Antibody Fv variants against a glyoxalase-like domain-containing protein

The target is a glyoxalase-like domain-containing protein from Pseudomonadota.

Target sequence: MPLHPKPGAVLFGKDLPRLARFYSQLANLSITLEENRLMVLESDSFQLVLHALPPAVAKKLVIDSPPKLRTDLPLKLVLPVASLALARQQASELGGGLNPLDQQWQARNFSACDGFDPEGNVLQFREDAPAQN

Starting heavy chain (HC) and light chain (LC), each numbered sequentially: VH: EVQLVESGGGVVQPGGSLRLSCAASGFDFSEYVMSWIRQAPGKGLEWVSGIRISGDYSYYRDSVKGRFTISRDNSRKTLYLQMNSLRAEDTAVYYCARAGSDDLYDWTLEYWGQGTTVTVSS VL: DIVMTQTPLSLPVTPGEPASISCRSNQDVRNVDGVYDLEWYLQKPGQSPRLLIYKLSERFSGVPDRFSGSGAGTDFTLRISRVEAEDVGVYYCMQTFRTPYTFGQGTKVDIK

The two are predicted to dock like this:
């Protein structure tokens, strides 16, 4: 039974269109709202709100290529992907990345690999384990 | 001091093409979103197109989508507008404008060029 | 598209007297932070437009304090407290909340 309103997260970022391309393409989220300083991405079960950083904070934030990872945050976003192999290719083209293949691991009913978005936010990608289905 | 200088205007026939340039100086061009605005003779202002700092994202009014392409070359500090399939109603003075300070989401038109004239007539 | 409607379209003024221009939007132009993405521009005869007011009520650098912006909901006003001869020209409101960004039709301010 789905929850309403959906569970979700708010991600504060500097370049919202770039973040939106990354998350929509890798995690199969649809852009459902785009307005000044806010974008909303959704699936049937999850809502990701991309919110612009305050201008003073955004001005001081320098995002390298590849970005410096923000590993000291107490929370990590976890998102499904159709394929970790495909996500690995797409992530690098979109300014992010997945961790090396030897850091990919198998759980009971999914494979997982950590990675990062174009602004260095660390997250985990999960692929369903269809061989067990 | 902030300066924006448009060029590339002229007279073209309907269906023709024209490329406008806007040379920028006096600020860090790569940190600012930019817009094109036009004004038909005796008419009001009309926003045409805008582009984000990297050039990866651009926006258009509906009447020019598919015909006009905004682009930028940050190393040359130049904004461009490629206009294809021109129509009589595209006849206007075209202004470039620096939109917002270094806030990516502030599209306020803070500084304007002097404009370049495009005339589409047979 | 967000439609911006100005009234009046023509405004004859007497120097030294106040003047007001109304601008209405058909949709909300307040962003997620509660800030109105609404500007006012002036185009003097033979010149490029210049910014007067942004974020509803903030005066741009170098703009005299006789210019002020106000509003609530979808109704916005530019006020000139004491009109001067140099204030003649066409005034435009603009929304920069949602693309395509749109101007009002303009209000031509002339000396009587």
């Amino acid at each position: 039974m789905p929850l309403h309103p959906k569970p979700g997260a708010v991600l504060f970022g500097k370049d919202l269109p770039r973040l939106a391309r990354f998350y929509s393409q890798l995690a199969n989220l649809s852009i459902t709202l785009e307005e000044n300083r806010l974008m909303v991405l959704e699936s049937d079960s999850f809502q990701l709100v991309l919110h612009a950083l305050p201008p003073a904070v955004a001005k001081k934030l320098v995002i390298d290529s590849p970005p410096k990872l923000r590993t000291d945050l107490p929370l990590k976003l976890v998102l499904p992907v159709a394929s970790l192999a495909l996500a690995r290719q797409q992530a690098s083209e979109l300014g992010g990345g997945l961790n090396p293949l030897d850091q990919q691991w198998q759980a009971r009913n999914f494979s997982a690999c950590d990675g990062f978005d174009p602004e260095g936010n660390v997250l985990q990608f999960r692929e369903d384990a269809p061989a067990q289905n | 001091e902030v300066q924006l200088v448009e060029s590339g205007g002229g007279v073209v026939q309907p269906g023709g093409s024209l490329r406008l340039s806007c040379a920028a100086s006096g600020f860090d061009f790569s940190e600012y979103v930019m817009s094109w605005i036009r004004q038909a003779p005796g008419k009001g202002l009309e926003w045409v197109s805008g582009i984000r700092i990297s050039g990866d994202y651009s926006y258009y009014r509906d009447s020019v989508k598919g015909r006009f392409t905004i682009s930028r070359d940050n190393s040359r500090k130049t904004l461009y507008l490629q206009m294809n399939s021109l129509r009589a109603e595209d006849t206007a003075v075209y202004y470039c404008a620096r939109a917002g300070s270094d806030d990516l989401y502030d599209w306020t038109l803070e500084y304007w060029g002097q404009g370049t004239t495009v005339t589409v007539s047979s | 598209d967000i439609v911006m409607t100005q009234t009046p379209l023509s405004l004859p003024v007497t120097p030294g007297e106040p003047a007001s221009i109304s601008c209405r939007s058909n949709q909300d132009v307040r962003n997620v932070d509660g800030v109105y993405d609404l500007e006012w521009y002036l185009q003097k005869p033979g010149q490029s437009p210049r910014l007067l007011i942004y974020k509803l009520s903030e005066r741009f650098s170098g703009v005299p304090d006789r210019f002020s912006g106000s509003g609530a909901g979808t109704d916005f006003t530019l006020r000139i407290s004491r009109v001067e001869a140099e204030d003649v020209g066409v005034y435009y409101c603009m929304q920069t909340f949602r693309t395509p960004y749109t101007f009002g039709q303009g209000t031509k301010v002339d000396i009587k």

All structures and binding effects here are computational predictions, not experimental measurements.

Variant 1 changes LC valine 35 to isoleucine and LC phenylalanine 97 to leucine. Val35 has no stable target contact, while Phe97 rests against target Glu35 and forms a backbone-to-backbone hydrogen bond with target Asn36. The thing to know about this pair is that it strengthens the predicted interaction, and it becomes the current lead. Ile35 makes no stable contact either, and Leu97 keeps both of phenylalanine's. HC Leu104 gains contact with target Pro55, but HC Tyr57 loses its hydrogen bond to the target Arg18 backbone, and HC Asp102 and Asp103 lose salt bridges to target Lys59 and Arg37. The contacts do not explain the gain, and neither change can be credited alone.

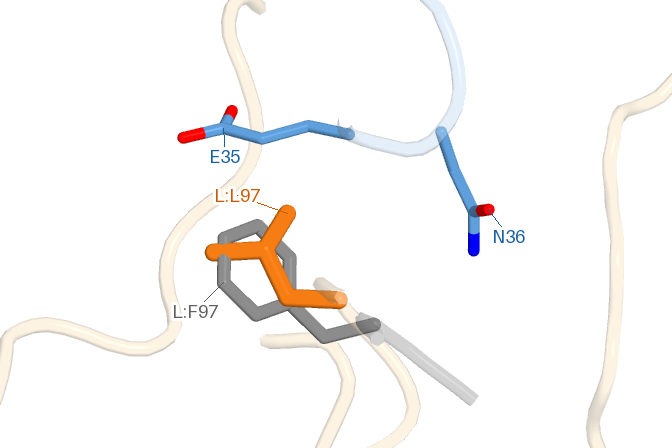
LC phenylalanine 97 to leucine beside target Glu35 and Asn36, with the old side chain gray, the new one orange and target residues blue. Each close-up shows one of several predicted models, with close polar atoms joined by dashes; the discussion ignores those that don't recur across predictions.

Variant 2 changes HC tyrosine 57 to phenylalanine in CDR-H2, where the ring lies against target Pro17, Arg18 and Arg21. The model says this strengthens the interface, and the change joins the current lead. Phe57 keeps all three contacts. The tyrosine hydroxyl had already lost its bond to Arg18, so removing it may save the cost of shielding a polar group from water.

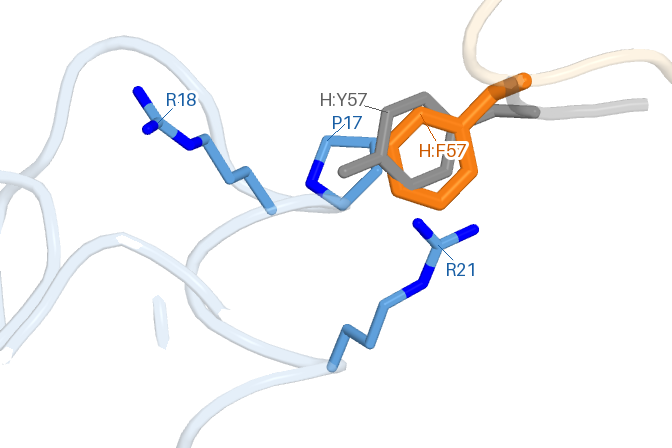
HC tyrosine 57 to phenylalanine, with target Pro17, Arg18 and Arg21.

Variant 3 changes HC tyrosine 59 to proline. Tyr59 only grazes target Pro17 and Glu34. The change is a large predicted loss for binding and is dropped. Pro59 has no stable target contact, and nearby Phe57 comes away from target Arg18 and Arg21, although HC Asp102 and Asp103 recover their salt bridges. Proline restricts the backbone and lacks an amide hydrogen, so it may distort the segment that positions Phe57.

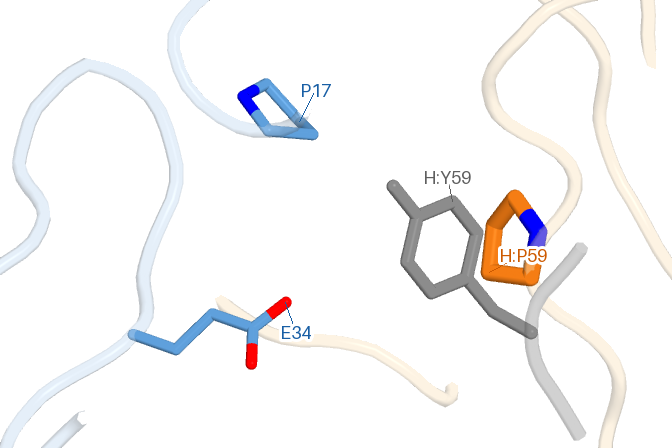
HC tyrosine 59 to proline, with target Pro17 and Glu34.

Variant 4 changes HC phenylalanine 57, which contacts target Pro17, Arg18 and Arg21, to tryptophan. Going by the prediction, this probably impairs binding, so Phe57 stays. Trp57 holds Pro17 and Arg21 but loses Arg18, suggesting that the larger double ring fits this helical surface less well.

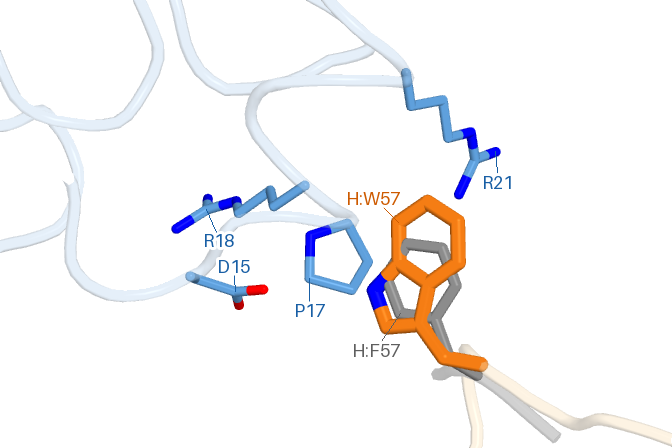
HC phenylalanine 57 to tryptophan, with target Asp15, Pro17, Arg18 and Arg21.

Variant 5 changes HC tryptophan 107 to valine in CDR-H3. Trp107 just brushes target Asn36. Predicted affinity declines from the current lead, and the change is set aside. Val107 also brushes Asn36, while HC Asp103 gains contacts with target Arg37 and Pro55, and HC Leu104 with target Lys14. These additions do not account for a decline; perhaps tryptophan's bulk supports the loop from within.

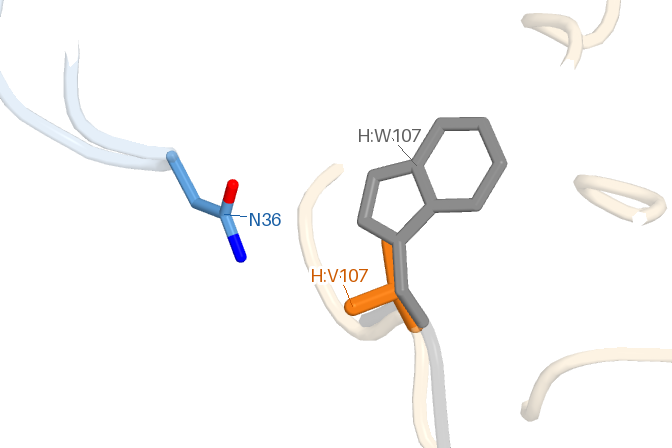
HC tryptophan 107 to valine, with target Asn36.

Variant 6 changes LC tyrosine 101 to threonine in CDR-L3. Tyr101 hydrogen-bonds to target Asn36. The thing to know here is that the modelled interaction weakens, so tyrosine is kept. Thr101 makes no stable target contact, and HC Tyr105 loses its packing against target Arg37. Threonine also carries a hydroxyl, but is likely too short to bring it to Asn36.

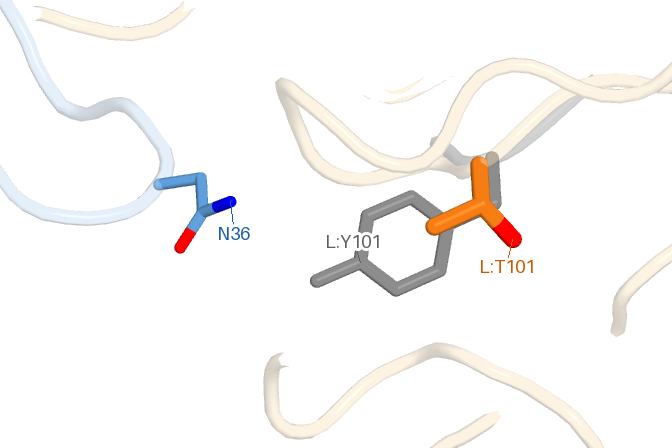
LC tyrosine 101 to threonine, with target Asn36.

Variant 7 changes HC glutamate 110 to alanine in CDR-H3. Glu110 has no stable contact with the target. The model says the interface strengthens, and Ala110 enters the current lead. Alanine makes no stable contact either, but HC Asp102 regains its salt bridge to target Lys59 and HC Leu104 settles against target Lys14, while HC Tyr105 loses packing on target Asn36. The effect looks indirect: removing the charged side chain may let the loop sit more favorably.

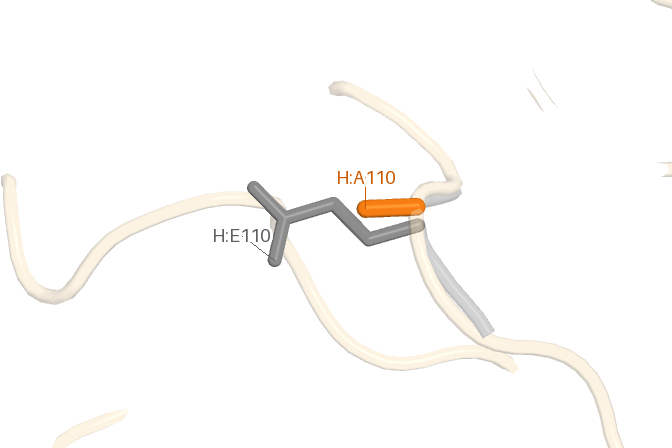
HC glutamate 110 to alanine, with no target residue near enough to draw.

Variant 8 changes HC leucine 104, which rests against target Lys14, to isoleucine. This is a predicted loss for binding and is not kept. Ile104 leaves Lys14 and only skims target Pro55, and neighboring HC Tyr105 loses its backbone hydrogen bond to target Asn36. Isoleucine branches closer to the backbone, which may shift this stretch of CDR-H3.

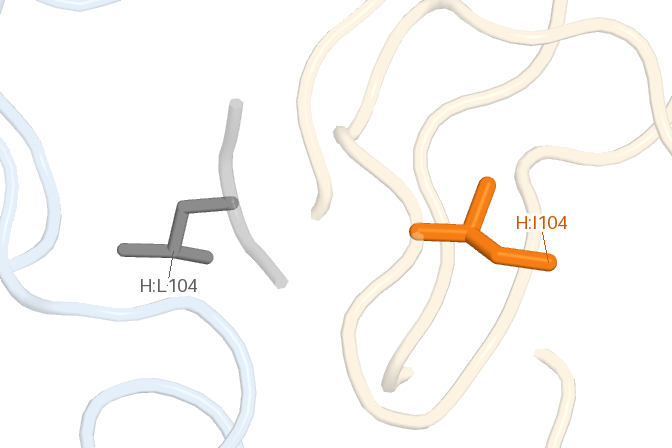
HC leucine 104 to isoleucine, with the old binder overlaid on the new pose and no target residue near enough to draw.

Variant 9 changes HC glutamate 31 to aspartate in CDR-H1. Glu31 makes no lasting target contact. By the model's estimate, this probably makes no difference to binding, and the current lead stands. Asp31 makes none either, consistent with a shorter side chain of the same charge mattering little outside the interface.

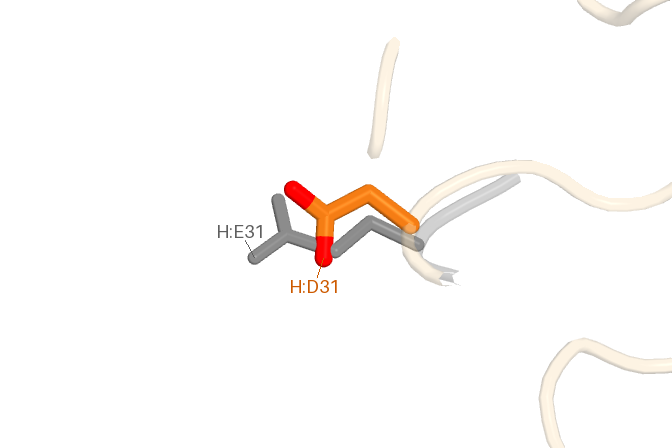
HC glutamate 31 to aspartate, with no target residue near enough to draw.

Variant 10 changes LC aspartate 37 to serine in CDR-L1. Asp37 hydrogen-bonds to target Asn36. Predicted affinity falls far below the current lead, and the change is dropped. Ser37 has no stable target contact. CDR-H3 contacts shift too: Asp102 loses target Lys59, Leu104 trades target Lys14 for Pro55, and Tyr105 gains packing on Asn36. The shorter, neutral serine seems unable to replace a carboxylate that helps seat the target loop.

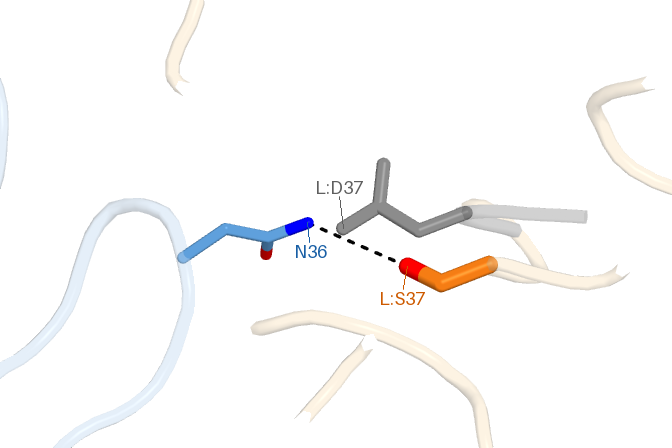
LC aspartate 37 to serine, with target Asn36.

Variant 11 changes LC leucine 56 to alanine in CDR-L2. Leu56 has no stable target contact. The thing to know about this change is that it leaves the predicted interaction about the same, and it is not carried forward. Ala56 also stays clear of the target, so the lost bulk apparently contributes little to the interface.

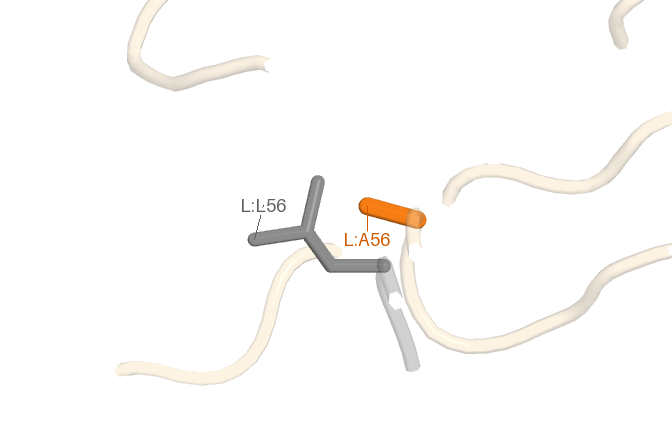
LC leucine 56 to alanine, with no target residue near enough to draw.

Variant 12 changes HC phenylalanine 57 to leucine. The ring sits against target Pro17, Arg18 and Arg21. The model says the interface weakens greatly, and Phe57 remains. Leu57 keeps only Pro17. Hydrophobicity alone seems insufficient, as leucine lacks the flat aromatic face that can lie along arginine side chains.

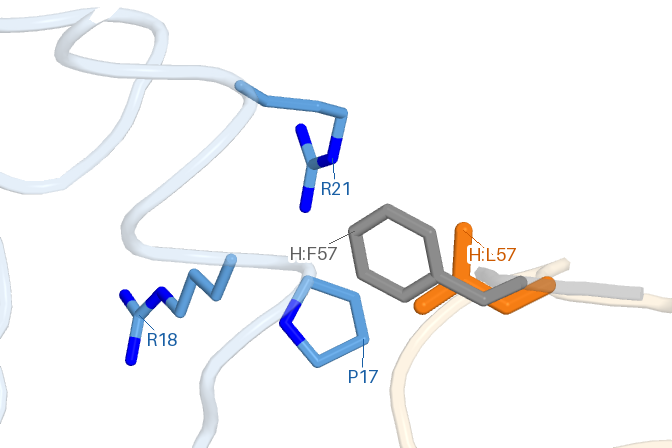
HC phenylalanine 57 to leucine, with target Pro17, Arg18 and Arg21.

Variant 13 changes HC phenylalanine 57, on the same three target residues, back to tyrosine. This is a predicted loss for binding, leaving the current lead as it is. Tyr57 retains all three contacts but adds no hydrogen bond. As in variant 2, the hydroxyl appears to carry a cost without a compensating partner.

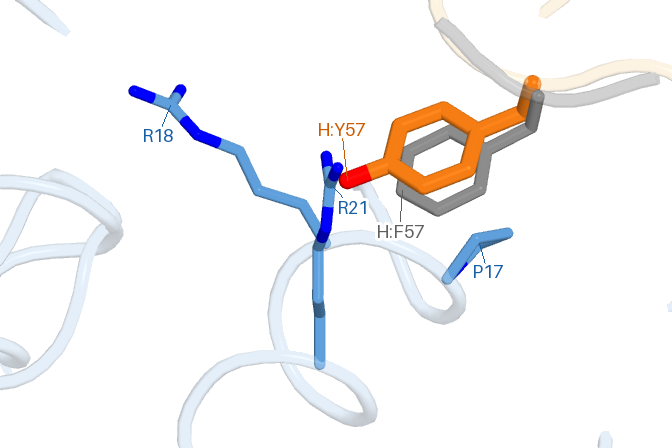
HC phenylalanine 57 to tyrosine, with target Pro17, Arg18 and Arg21.

Variant 14 changes LC asparagine 31 to isoleucine in CDR-L1. Asn31 lightly touches target Asn36 and Arg37. The prediction is that this probably impairs binding, by a wide margin, and asparagine stays. Ile31 packs against Arg37, but LC Val32 loses its own contact there and HC Tyr105 loses its backbone hydrogen bond to Asn36. A branched, nonpolar side chain may crowd this polar loop and displace more useful contacts.

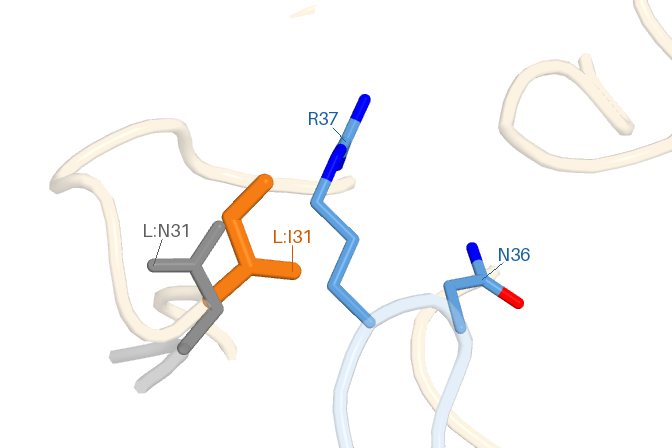
LC asparagine 31 to isoleucine, with target Asn36 and Arg37.

Variant 15 changes LC valine 32 to isoleucine and LC aspartate 37 to asparagine. Val32 lies against target Arg37, Leu38 and His51, and Asp37 hydrogen-bonds to target Asn36. Predicted affinity drops steeply from the current lead, and neither change is kept. Both new residues preserve those contacts, and LC Asn31 and HC Tyr105 gain contacts with Asn36. However, HC Asp102 loses target Lys59, Leu104 loses target Lys14, and Tyr105 loses target Ala52. Added bulk at 32 or lost charge at 37 could unsettle CDR-H3; the pair cannot be separated here.

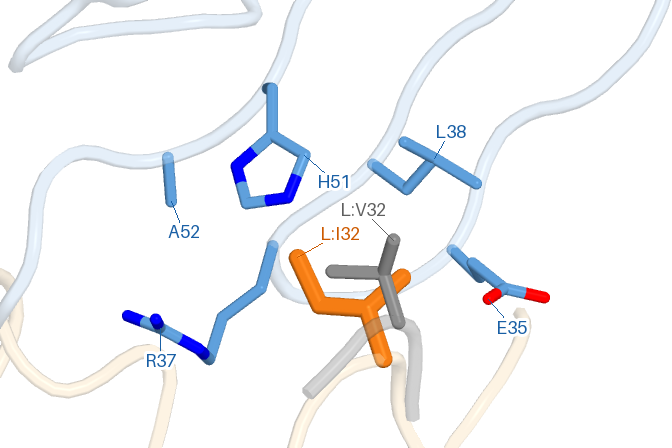
LC valine 32 to isoleucine, with target Glu35, Arg37, Leu38, His51 and Ala52.

The best design overall is variant 7, which combines LC Ile35 and Leu97 with HC Phe57 and Ala110. It is predicted to bind far better than the starting design, with a confidently modelled interface.

Final sequences: VH: EVQLVESGGGVVQPGGSLRLSCAASGFDFSEYVMSWIRQAPGKGLEWVSGIRISGDFSYYRDSVKGRFTISRDNSRKTLYLQMNSLRAEDTAVYYCARAGSDDLYDWTLAYWGQGTTVTVSS VL: DIVMTQTPLSLPVTPGEPASISCRSNQDVRNVDGIYDLEWYLQKPGQSPRLLIYKLSERFSGVPDRFSGSGAGTDFTLRISRVEAEDVGVYYCMQTLRTPYTFGQGTKVDIK

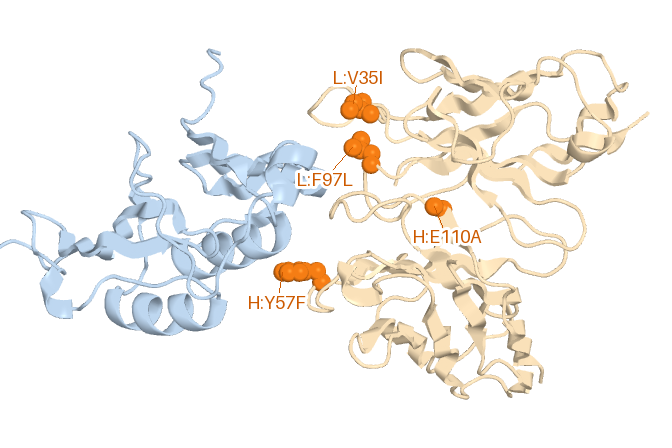
The whole final complex, with the target pale blue, the binder pale orange and side chains that differ from the start as orange spheres.

The predictions favor a binder that surrounds target Asn36 with hydrogen bonds, from LC Asp37 and Tyr101 and the backbones of LC Thr96, LC Leu97 and HC Tyr105. Tyr105 also bonds to the backbone of target Lys14 and Leu16 and packs against Leu16, Arg37 and Ala52. On the target helix at Pro17, Arg18 and Arg21, they favor a plain aromatic ring at HC 57, with phenylalanine ahead of tyrosine, tryptophan and especially leucine.

The preferred design also places HC Leu104 against target Lys14 and LC Val32 against target Arg37, Leu38 and His51. Complementary charges complete the interface, though none was tested by direct substitution: HC Arg52 with target Asp15, HC Asp102 with target Lys59, LC Asp33 with target Arg37, and LC Arg98 with target Glu35.

Away from direct contact, the predictions favor alanine over glutamate at HC 110 and tolerate the changes tried at HC 31 and LC 56. They argue against shortening LC Asp37 or Tyr101, placing isoleucine at LC 31 or HC 104, introducing proline at HC 59, or shrinking HC Trp107, even though some of these positions hardly meet the target.